The target is flagellar assembly protein H from Microcystis, and the sequence used may be a single domain of it.

Target sequence: MFGLSDLKQTRVYQEALAEGEERGLERGLERGLERGLERGLEQGLQEGERLVVENLLRVRFGELDSQIQAIISRILQLPPEEFTPLLLHCSKQELLKRFPPEKSPGN

Starting binder, the first parent: SKKKKKKKRRKRLQKLIDKAEDRFQRLIDLIEKDAKNLPMDDDLSEDLEKFLKFAKKFHANFSKKANARLEKLEKIEKKNS

Predicted starting complex, target first:
């Protein structure tokens, strides 16, 4: 409902059409918000965890070169209980050894 | 039935938000706990403290945005009921 602002001075006929369009838009918005929340939680968590990992590695190693950047996604596949000690205690070379260049999963 | 479906959806979405918040908070907690056991000089300790402040701020903003979206959905649901 639009209330009594300037836009709400529409004629009775236009109000009826706007209410029909508004109800349809609201249902689409409802599903869009639900899907957006679900996707946003997934994407936001992934992006947030990646930012945390990247910044923690940047604190420890400085500039992130391409070797380290290539393994971040694989580090993130571990649960935090497993990857946090790696991020805090492993040297750069130890991380690269634990996550060697990608080949088939059967290394 | 319609009211029950919407209530069930809200509970599911709230649980999804809770899980994401808990996972991010757990990450922050693990780093904080493990960092206390690191031998650190003053520069590394300062940089790590700045990093933890960033991570906590990111978590708070993530939570605020997620809860705001769920609240917006609830307002639309009430209007459509």
């Amino acid at each position: 409902m639009f209330g009594l602002s300037d836009l709400k001075q529409t004629r009775v006929y236009q109000e009826a059409l706007a209410e029909g369009e508004e109800r349809g838009l609201e249902r689409g918005l409802e599903r869009g918000l639900e899907r957006g929340l679900e996707r946003g939680l997934e994407q936001g968590l992934q992006e947030g965890e990646r930012l945390v990992v990247e910044n923690l590695l940047r604190v420890r190693f400085g500039e992130l070169d391409s070797q380290i950047q290539a393994i971040i996604s694989r580090i993130l596949q571990l649960p935090p209980e497993e990857f946090t000690p790696l991020l805090l205690h492993c040297s750069k070379q130890e991380l690269l050894k634990r996550f060697p260049p990608e080949k088939s999963p059967g290394n | 039935s319609k009211k029950k479906k919407k209530k069930k959806r809200r509970k599911r979405l709230q649980k999804l938000i809770d899980k994401a918040e808990d996972r991010f908070q757990r990450l922050i907690d693990l780093i904080e706990k493990d960092a206390k056991n690191l031998p650190m000089d003053d520069d590394l300790s300062e940089d790590l403290e700045k990093f933890l402040k960033f991570a906590k701020k990111f978590h708070a903003n993530f939570s605020k945005k997620a809860n705001a979206r769920l609240e917006k959905l609830e307002k639309i649901e009430k209007k459509n009921s």

Every structure and binding effect described here was computed by a model, not measured in an experiment.

### Lys8Arg

Lys8 lies near the start of the binder's first helix and has no steady contact with the target. The mutation exchanges one positively charged side chain for another. The mutant is predicted to bind about as well as the parent, which is kept. Arg8 finds no steady target contact either, so a neutral result is unsurprising: charge is conserved at a position that seems to do little at the interface.

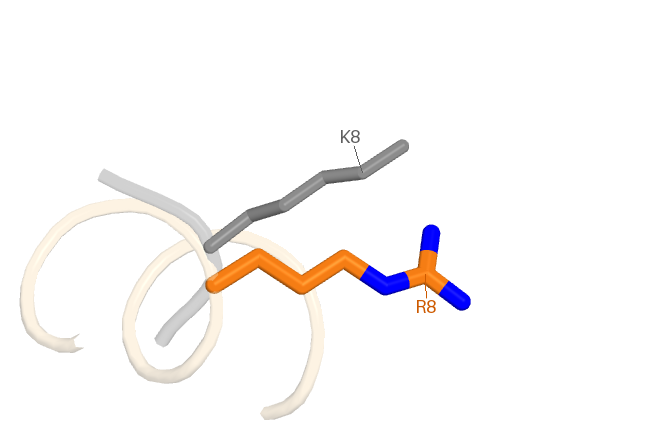
Lys8Arg in close-up, with the old side chain in gray and the new one in orange; no target residue (blue) is close enough to be drawn. Throughout, dashed lines are the polar contacts of just the one model drawn; some don't hold up in repeat predictions, and the text doesn't count them.

### Ala20Val

Ala20, midway along the first helix, makes only slight contact with target Leu41 and Leu45. Valine adds bulk and keeps the position nonpolar. The mutation is predicted to impair binding, and the parent stays. Val20 does pack on target Leu45, but elsewhere the binder's Arg9 loses its salt bridge with Glu30 and Arg12 loses one with Glu34. Those lost charge pairs may outweigh the small nonpolar gain.

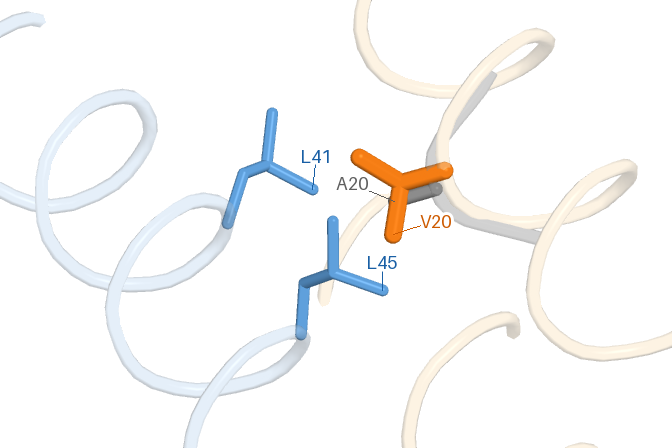
Ala20Val beside Leu41 and Leu45 of the target.

### Leu38Trp

Leu38 sits in the loop between the binder's helices and packs against target Leu88 and His89. Tryptophan is also nonpolar, but much larger. The mutant is a far poorer predicted binder, so the parent is unchanged. Trp38 keeps Leu88, loses His89 and reaches Arg60 instead, while the binder's Leu27 and Phe58 give up contacts with Glu49 and Leu51. The likely problem is size, with the large ring system disturbing its surroundings.

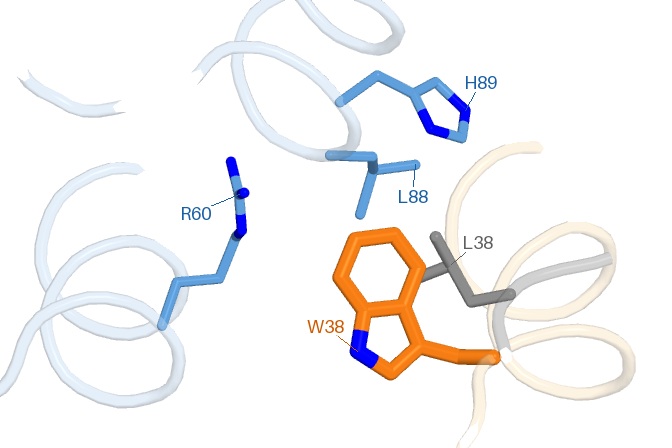
Leu38Trp with target residues Arg60, Leu88 and His89.

### Ala20Gly

The parent still has Ala20, lightly touching target Leu41 and Leu45. This time the mutation removes the methyl group altogether. It is predicted to destabilize the complex severely, and the parent remains. The model settles on no reliable arrangement, so there are no new contacts to read. Glycine is known to loosen helices, which may matter more here than the slight contact lost.

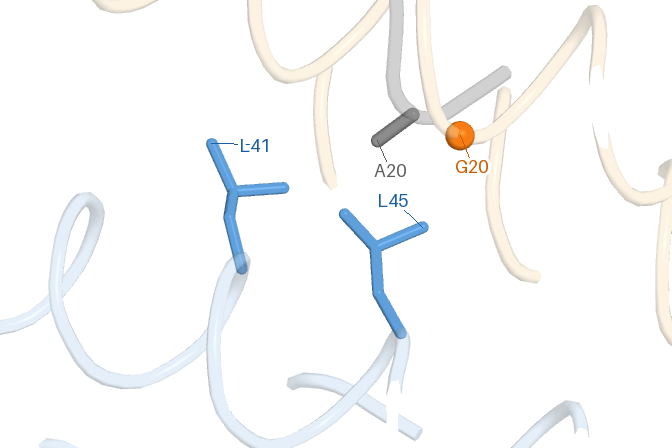
Ala20Gly, with Leu41 and Leu45 of the target.

### Arg12Phe/Leu48Lys

In the first helix, Arg12 forms salt bridges with target Glu34 and Glu38. In the second, Leu48 lightly touches Leu56 and Val59. One mutation removes a positive charge and the other introduces one. Together they are predicted to diminish binding greatly; the parent is retained. No dependable pose emerges. Phenylalanine cannot pair with the glutamates, and lysine is a poor match for a nonpolar patch, but the pair does not show which mutation does the harm.

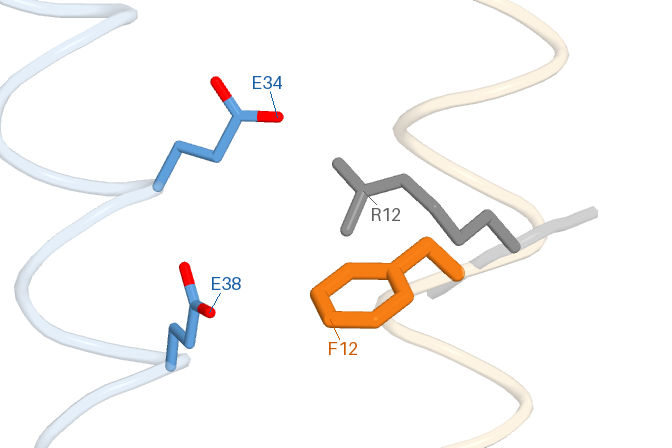
Arg12Phe, one of the two mutations, near Glu34 and Glu38 of the target.

### Phe62Thr/Leu73Lys

Both positions are in the second helix. Phe62 packs on target Leu41 and Gly44, and Leu73 on Glu30, Leu33 and Glu34. The mutations make both side chains more polar. The double mutant is a much poorer predicted binder, and the parent carries on. Again the modelled complex is too uncertain to yield contacts. Losing two nonpolar side chains at once is a plausible cause, though their separate shares are unknown.

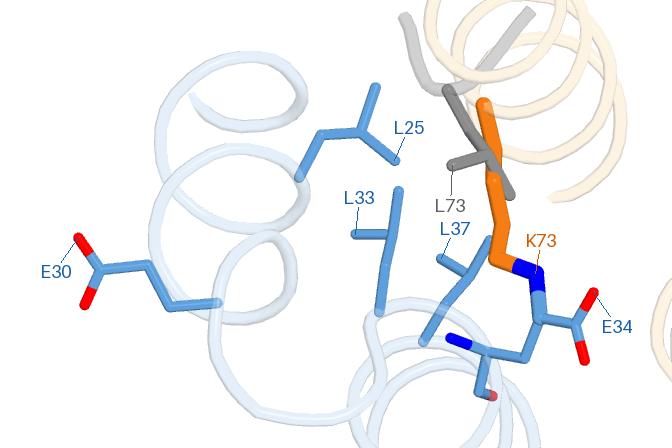
Leu73Lys, one of the two mutations, with Leu25, Glu30, Leu33, Glu34 and Leu37 of the target.

### Leu27Val/Ile76Ser

Leu27, in the first helix, touches target Glu49, Val52 and Phe83. Ile76, towards the end of the second, packs on Leu29 and Leu33. Valine trims the first side chain; serine makes the second small and polar. This combination is predicted to impair binding badly, leaving the parent in place. With no trustworthy pose, the contacts cannot explain the result. Reduced nonpolar surface at both sites may contribute, but neither mutation can be singled out.

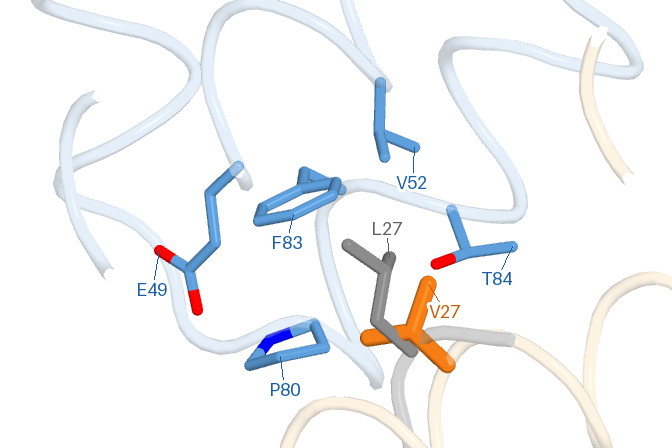
Leu27Val, one of the two mutations, laid onto the parent's pose with Glu49, Val52, Pro80, Phe83 and Thr84 of the target.

### Leu70Tyr

Leu70, in the second helix, packs on target Leu37. Tyrosine brings an aromatic ring and a hydroxyl group. The mutation is predicted to boost binding, and this mutant becomes the new parent. Tyr70 still packs on Leu37. Around it the charge pairs rearrange: the binder's Arg10 gains salt bridges with Glu30 and Glu34, while Arg9 loses its bridge to Glu30 and Arg12 its bridge to Glu34. The larger ring may cover Leu37 better, but the contacts do not settle the cause.

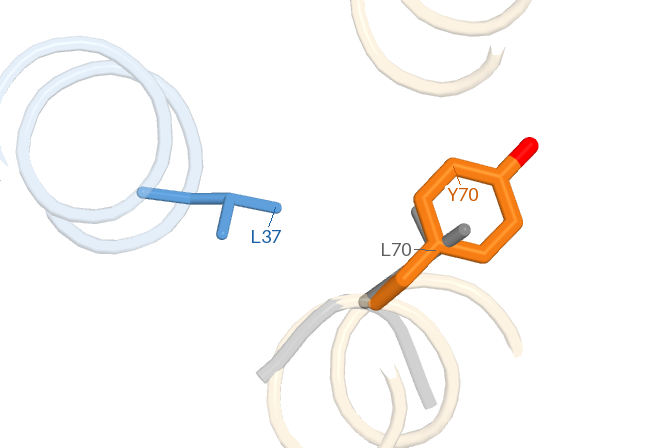
Leu70Tyr against Leu37 of the target.

### Ala35Val/Phe54Trp

Ala35, late in the first helix, grazes target Leu88, and Phe54, in the second, grazes Asn55. Both mutations enlarge a nonpolar side chain. The double mutant is a better predicted binder, so both mutations are carried forward with Tyr70 in the next parent. Val35 now packs on Leu88, and Trp54 on Leu51, Val52 and Asn55. Added nonpolar contact probably helps, although the gain cannot be divided between the two.

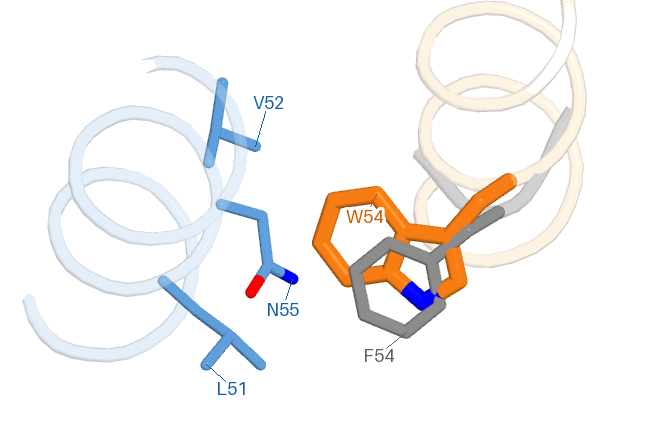
Phe54Trp, one of the two mutations, with Leu51, Val52 and Asn55 of the target.

### Ile17Val

In the new parent, Ile17 of the first helix packs on target Leu41. Valine is slightly smaller and equally nonpolar. Predicted binding is essentially unchanged, and the parent stays. Val17 touches both Leu37 and Leu41, while the binder's Leu13 loses its contact with Leu37. So similar a side chain would be expected to serve about as well.

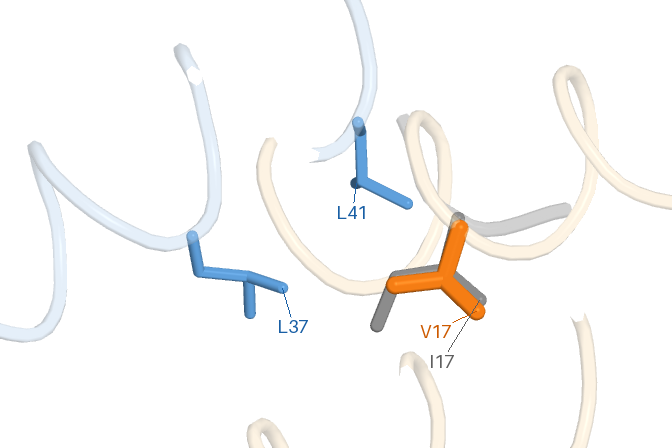
Ile17Val with Leu37 and Leu41 of the target.

### Ala20Tyr/Asp34Glu

Ala20 again only brushes target Leu41 and Leu45; Asp34, further along the same helix, packs on Leu88. One mutation adds a large aromatic side chain, and the other lengthens an acidic one. The pair is predicted neither to improve nor to impair binding, so the parent is kept. Tyr20 packs on Leu41, Glu42 and Leu45, and Glu34 touches Pro85 and Leu88 and hydrogen-bonds to His89. More contact brings no predicted gain, and opposing effects could be hidden in the pair.

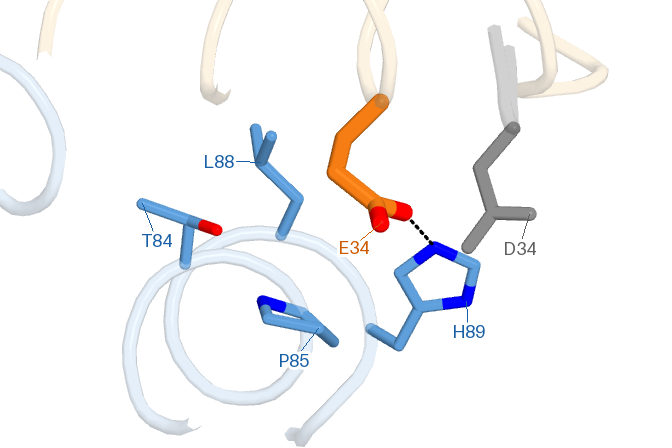
Asp34Glu, one of the two mutations, near Thr84, Pro85, Leu88 and His89 of the target.

### Leu30Lys

Leu30, in the first helix, packs on target Pro80, Glu81 and Thr84. Lysine replaces a nonpolar side chain with a long, positively charged one. The mutant is predicted to bind on a par with the parent, which continues. Lys30 touches Glu81, Thr84 and Pro85, while the binder's Leu27 picks up Pro80. The opposite charge on nearby Glu81 may help to make lysine acceptable.

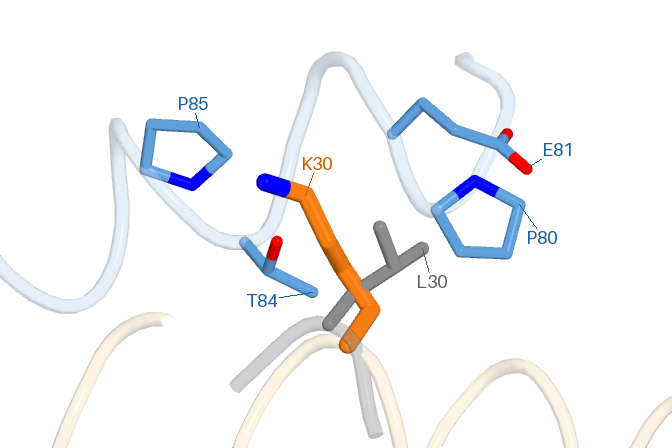
Leu30Lys with Pro80, Glu81, Thr84 and Pro85 of the target.

### Asn80Leu

Asn80, near the end of the second helix, hydrogen-bonds to target Glu30. Leucine cannot do so through its side chain. Even so, the mutation is predicted to leave binding much as it was, and the parent holds. Leu80 packs on Glu26 and Arg27 instead. New packing may offset the missing hydrogen bond.

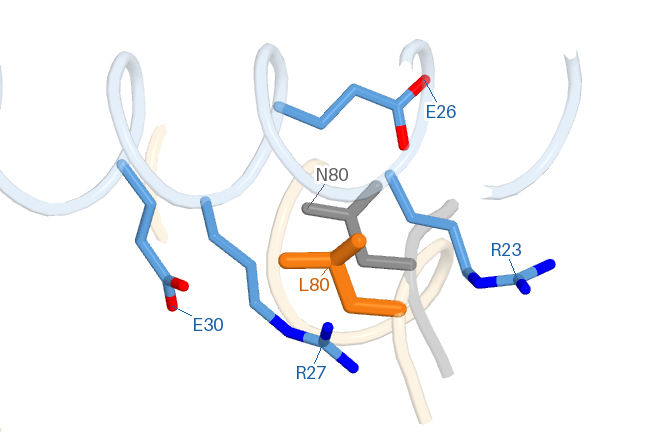
Asn80Leu beside Arg23, Glu26, Arg27 and Glu30 of the target.

### Leu13His/Arg23Lys

Both residues are in the first helix. Leu13 packs on target Glu34, Leu37 and Glu38; Arg23 packs on Leu45 and forms a salt bridge with Glu49. The first mutation brings in a more polar ring, while the second keeps the positive charge. Together they are predicted to destabilize the complex, and the parent is not replaced. His13 keeps only Leu37, and Lys23 keeps Leu45 but not the salt bridge. The binder's Lys6 and Arg10 also lose charge pairs, with Glu30 and Glu34 respectively. Weaker charge pairing fits the result, without showing which mutation matters more.

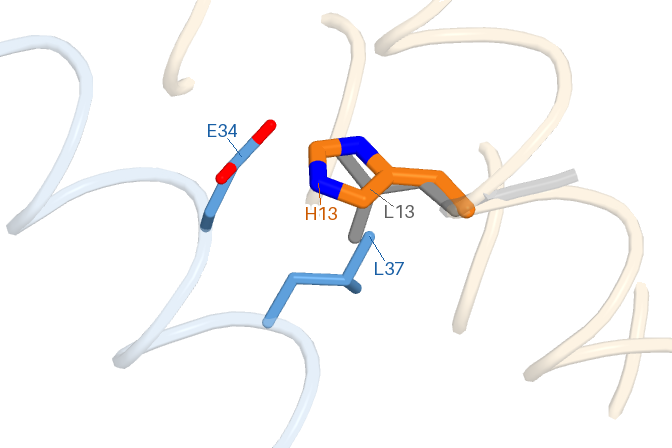
Leu13His, one of the two mutations, with the parent laid onto the mutant's pose and Glu34 and Leu37 of the target shown.

### Leu38Phe/Leu48Lys

In this parent, loop residue Leu38 packs on target His89, and Leu48, in the second helix, packs on Val59. The mutations put an aromatic ring in the loop and a charge in the helix. The double mutant is a far poorer predicted binder; the parent survives. Phe38 still packs on His89, but Lys48 scarcely meets Val59, and the binder's Phe24, Ile31 and Val35 lose contacts with Val52, Thr84 and Leu88. A charge beside nonpolar Val59 may be unfavorable, but a share from Phe38 cannot be excluded.

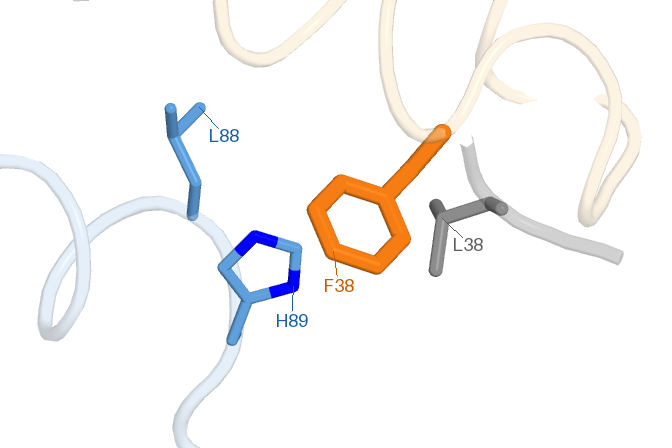
Leu38Phe, one of the two mutations, with Leu88 and His89 of the target.

### Leu27His/Phe62Trp

Leu27 packs on target Glu49, Val52 and Phe83, and Phe62, in the opposite helix of the binder, on Leu41 and Gly44. Histidine is more polar than leucine; tryptophan is larger than phenylalanine. This pair is predicted to diminish binding sharply, and the parent stands. His27 touches Val52, Phe83 and Thr84, and Trp62 keeps Leu41 but loses Gly44. Polarity at one site and bulk at the other are both plausible causes, and the trial cannot separate them.

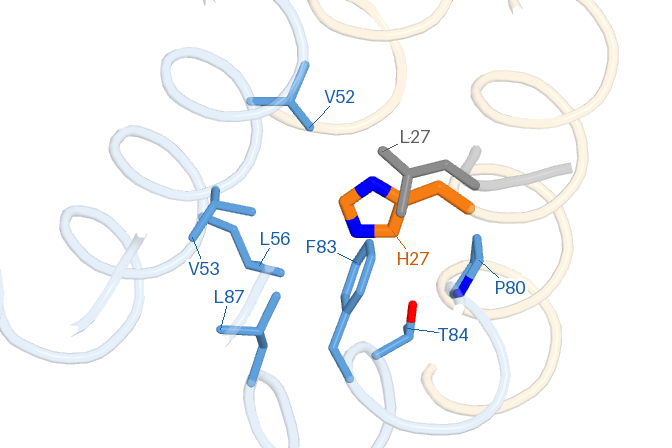
Leu27His, one of the two mutations, with Val52, Val53, Leu56, Pro80, Phe83, Thr84 and Leu87 of the target.

### Lys79Arg

Lys79, near the end of the second helix, has no steady target contact. The mutation preserves its positive charge. The predicted binding hardly moves, and the parent is kept. Arg79 makes no steady contact either, in line with a conservative change at a position that contributes little.

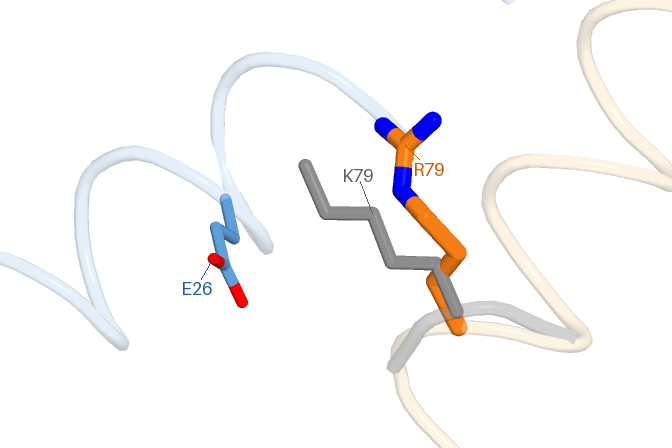
Lys79Arg, with Glu26 of the target.

### Ile31Ser

Ile31, in the first helix, packs on target Leu56 and Thr84. Serine is smaller and polar. The mutant is a poorer predicted binder, and the parent is retained. Ser31 lightly touches Thr84 and Leu88 and no longer reaches Leu56. Although other binder side chains shift their contacts, the loss of nonpolar packing here is the likeliest reason.

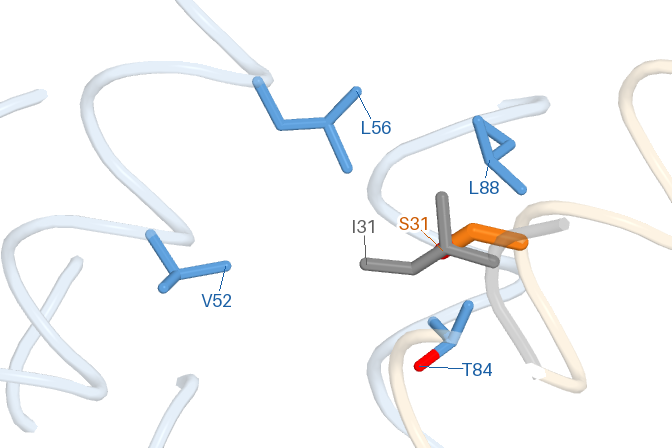
Ile31Ser near Val52, Leu56, Thr84 and Leu88 of the target.

### Asp34Ser/Leu73Gln

Asp34, in the first helix, packs on target Leu88; Leu73, in the second, packs on Leu33 and Glu34. One mutation removes a negative charge, and the other makes a nonpolar side chain polar. Together they are predicted to destabilize the complex strongly, so the parent remains. The binder shifts on the target. Ser34 keeps Leu88 and Gln73 touches Leu33 and Leu37, but Lys6 and Arg9 lose salt bridges with Glu30 and Glu34. Those losses fit the result, though neither mutation can be assigned the blame.

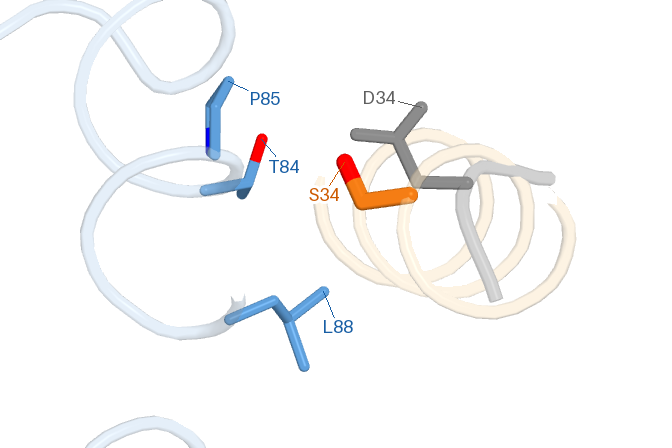
Asp34Ser, one of the two mutations, with the parent laid onto the mutant's pose and Thr84, Pro85 and Leu88 of the target shown.

### The best design

The best predicted binder is the parent carrying Leu70Tyr and Ala35Val/Phe54Trp. It is predicted to bind far better than the starting design.

Final binder: SKKKKKKKRRKRLQKLIDKAEDRFQRLIDLIEKDVKNLPMDDDLSEDLEKFLKWAKKFHANFSKKANARYEKLEKIEKKNS

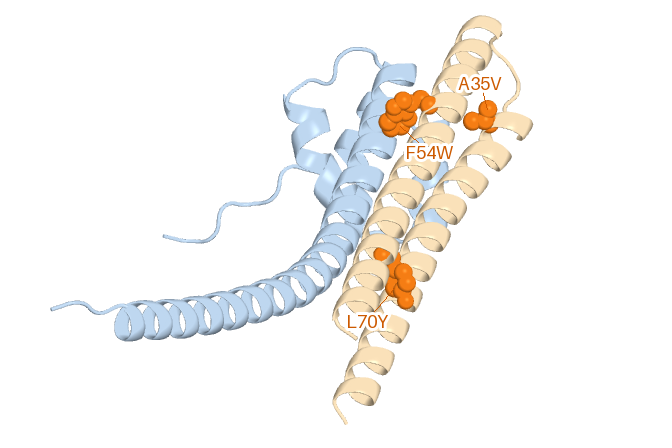
The whole complex, target in pale blue and binder in pale orange, with the side chains that differ from the start as orange spheres.

### What this target wants from a binder

The predictions favor a binder whose two helices cover the target's nonpolar strip from Leu33 to Val59, with the first helix also reaching the patch from Pro80 to His89. Position 31 needs a nonpolar side chain, as serine alone weakens predicted binding. Tyrosine suits position 70. Valine at 35 and tryptophan at 54 are favored as a pair.

Nonpolar residues also look right at 27, 48, 62 and 73, but every replacement there was tested alongside another mutation, so this advice is tentative. Bulk is not always welcome: tryptophan at loop position 38 is strongly disfavored, and phenylalanine there did badly in company with Lys48. At position 20, glycine is the clearest change to avoid. Valine is also unfavorable, while tyrosine was neutral when paired with Glu34.

The target's glutamates at 30, 34, 38 and 49 call for positive charge, which the binder supplies from Lys6, Arg9, Arg10, Arg12 and Arg23. Keeping these residues is sensible, though none was tested by itself. Other positions leave more freedom: isoleucine or valine at 17, leucine or lysine at 30, asparagine or leucine at 80, and lysine or arginine at 8 and 79 are predicted to perform about equally.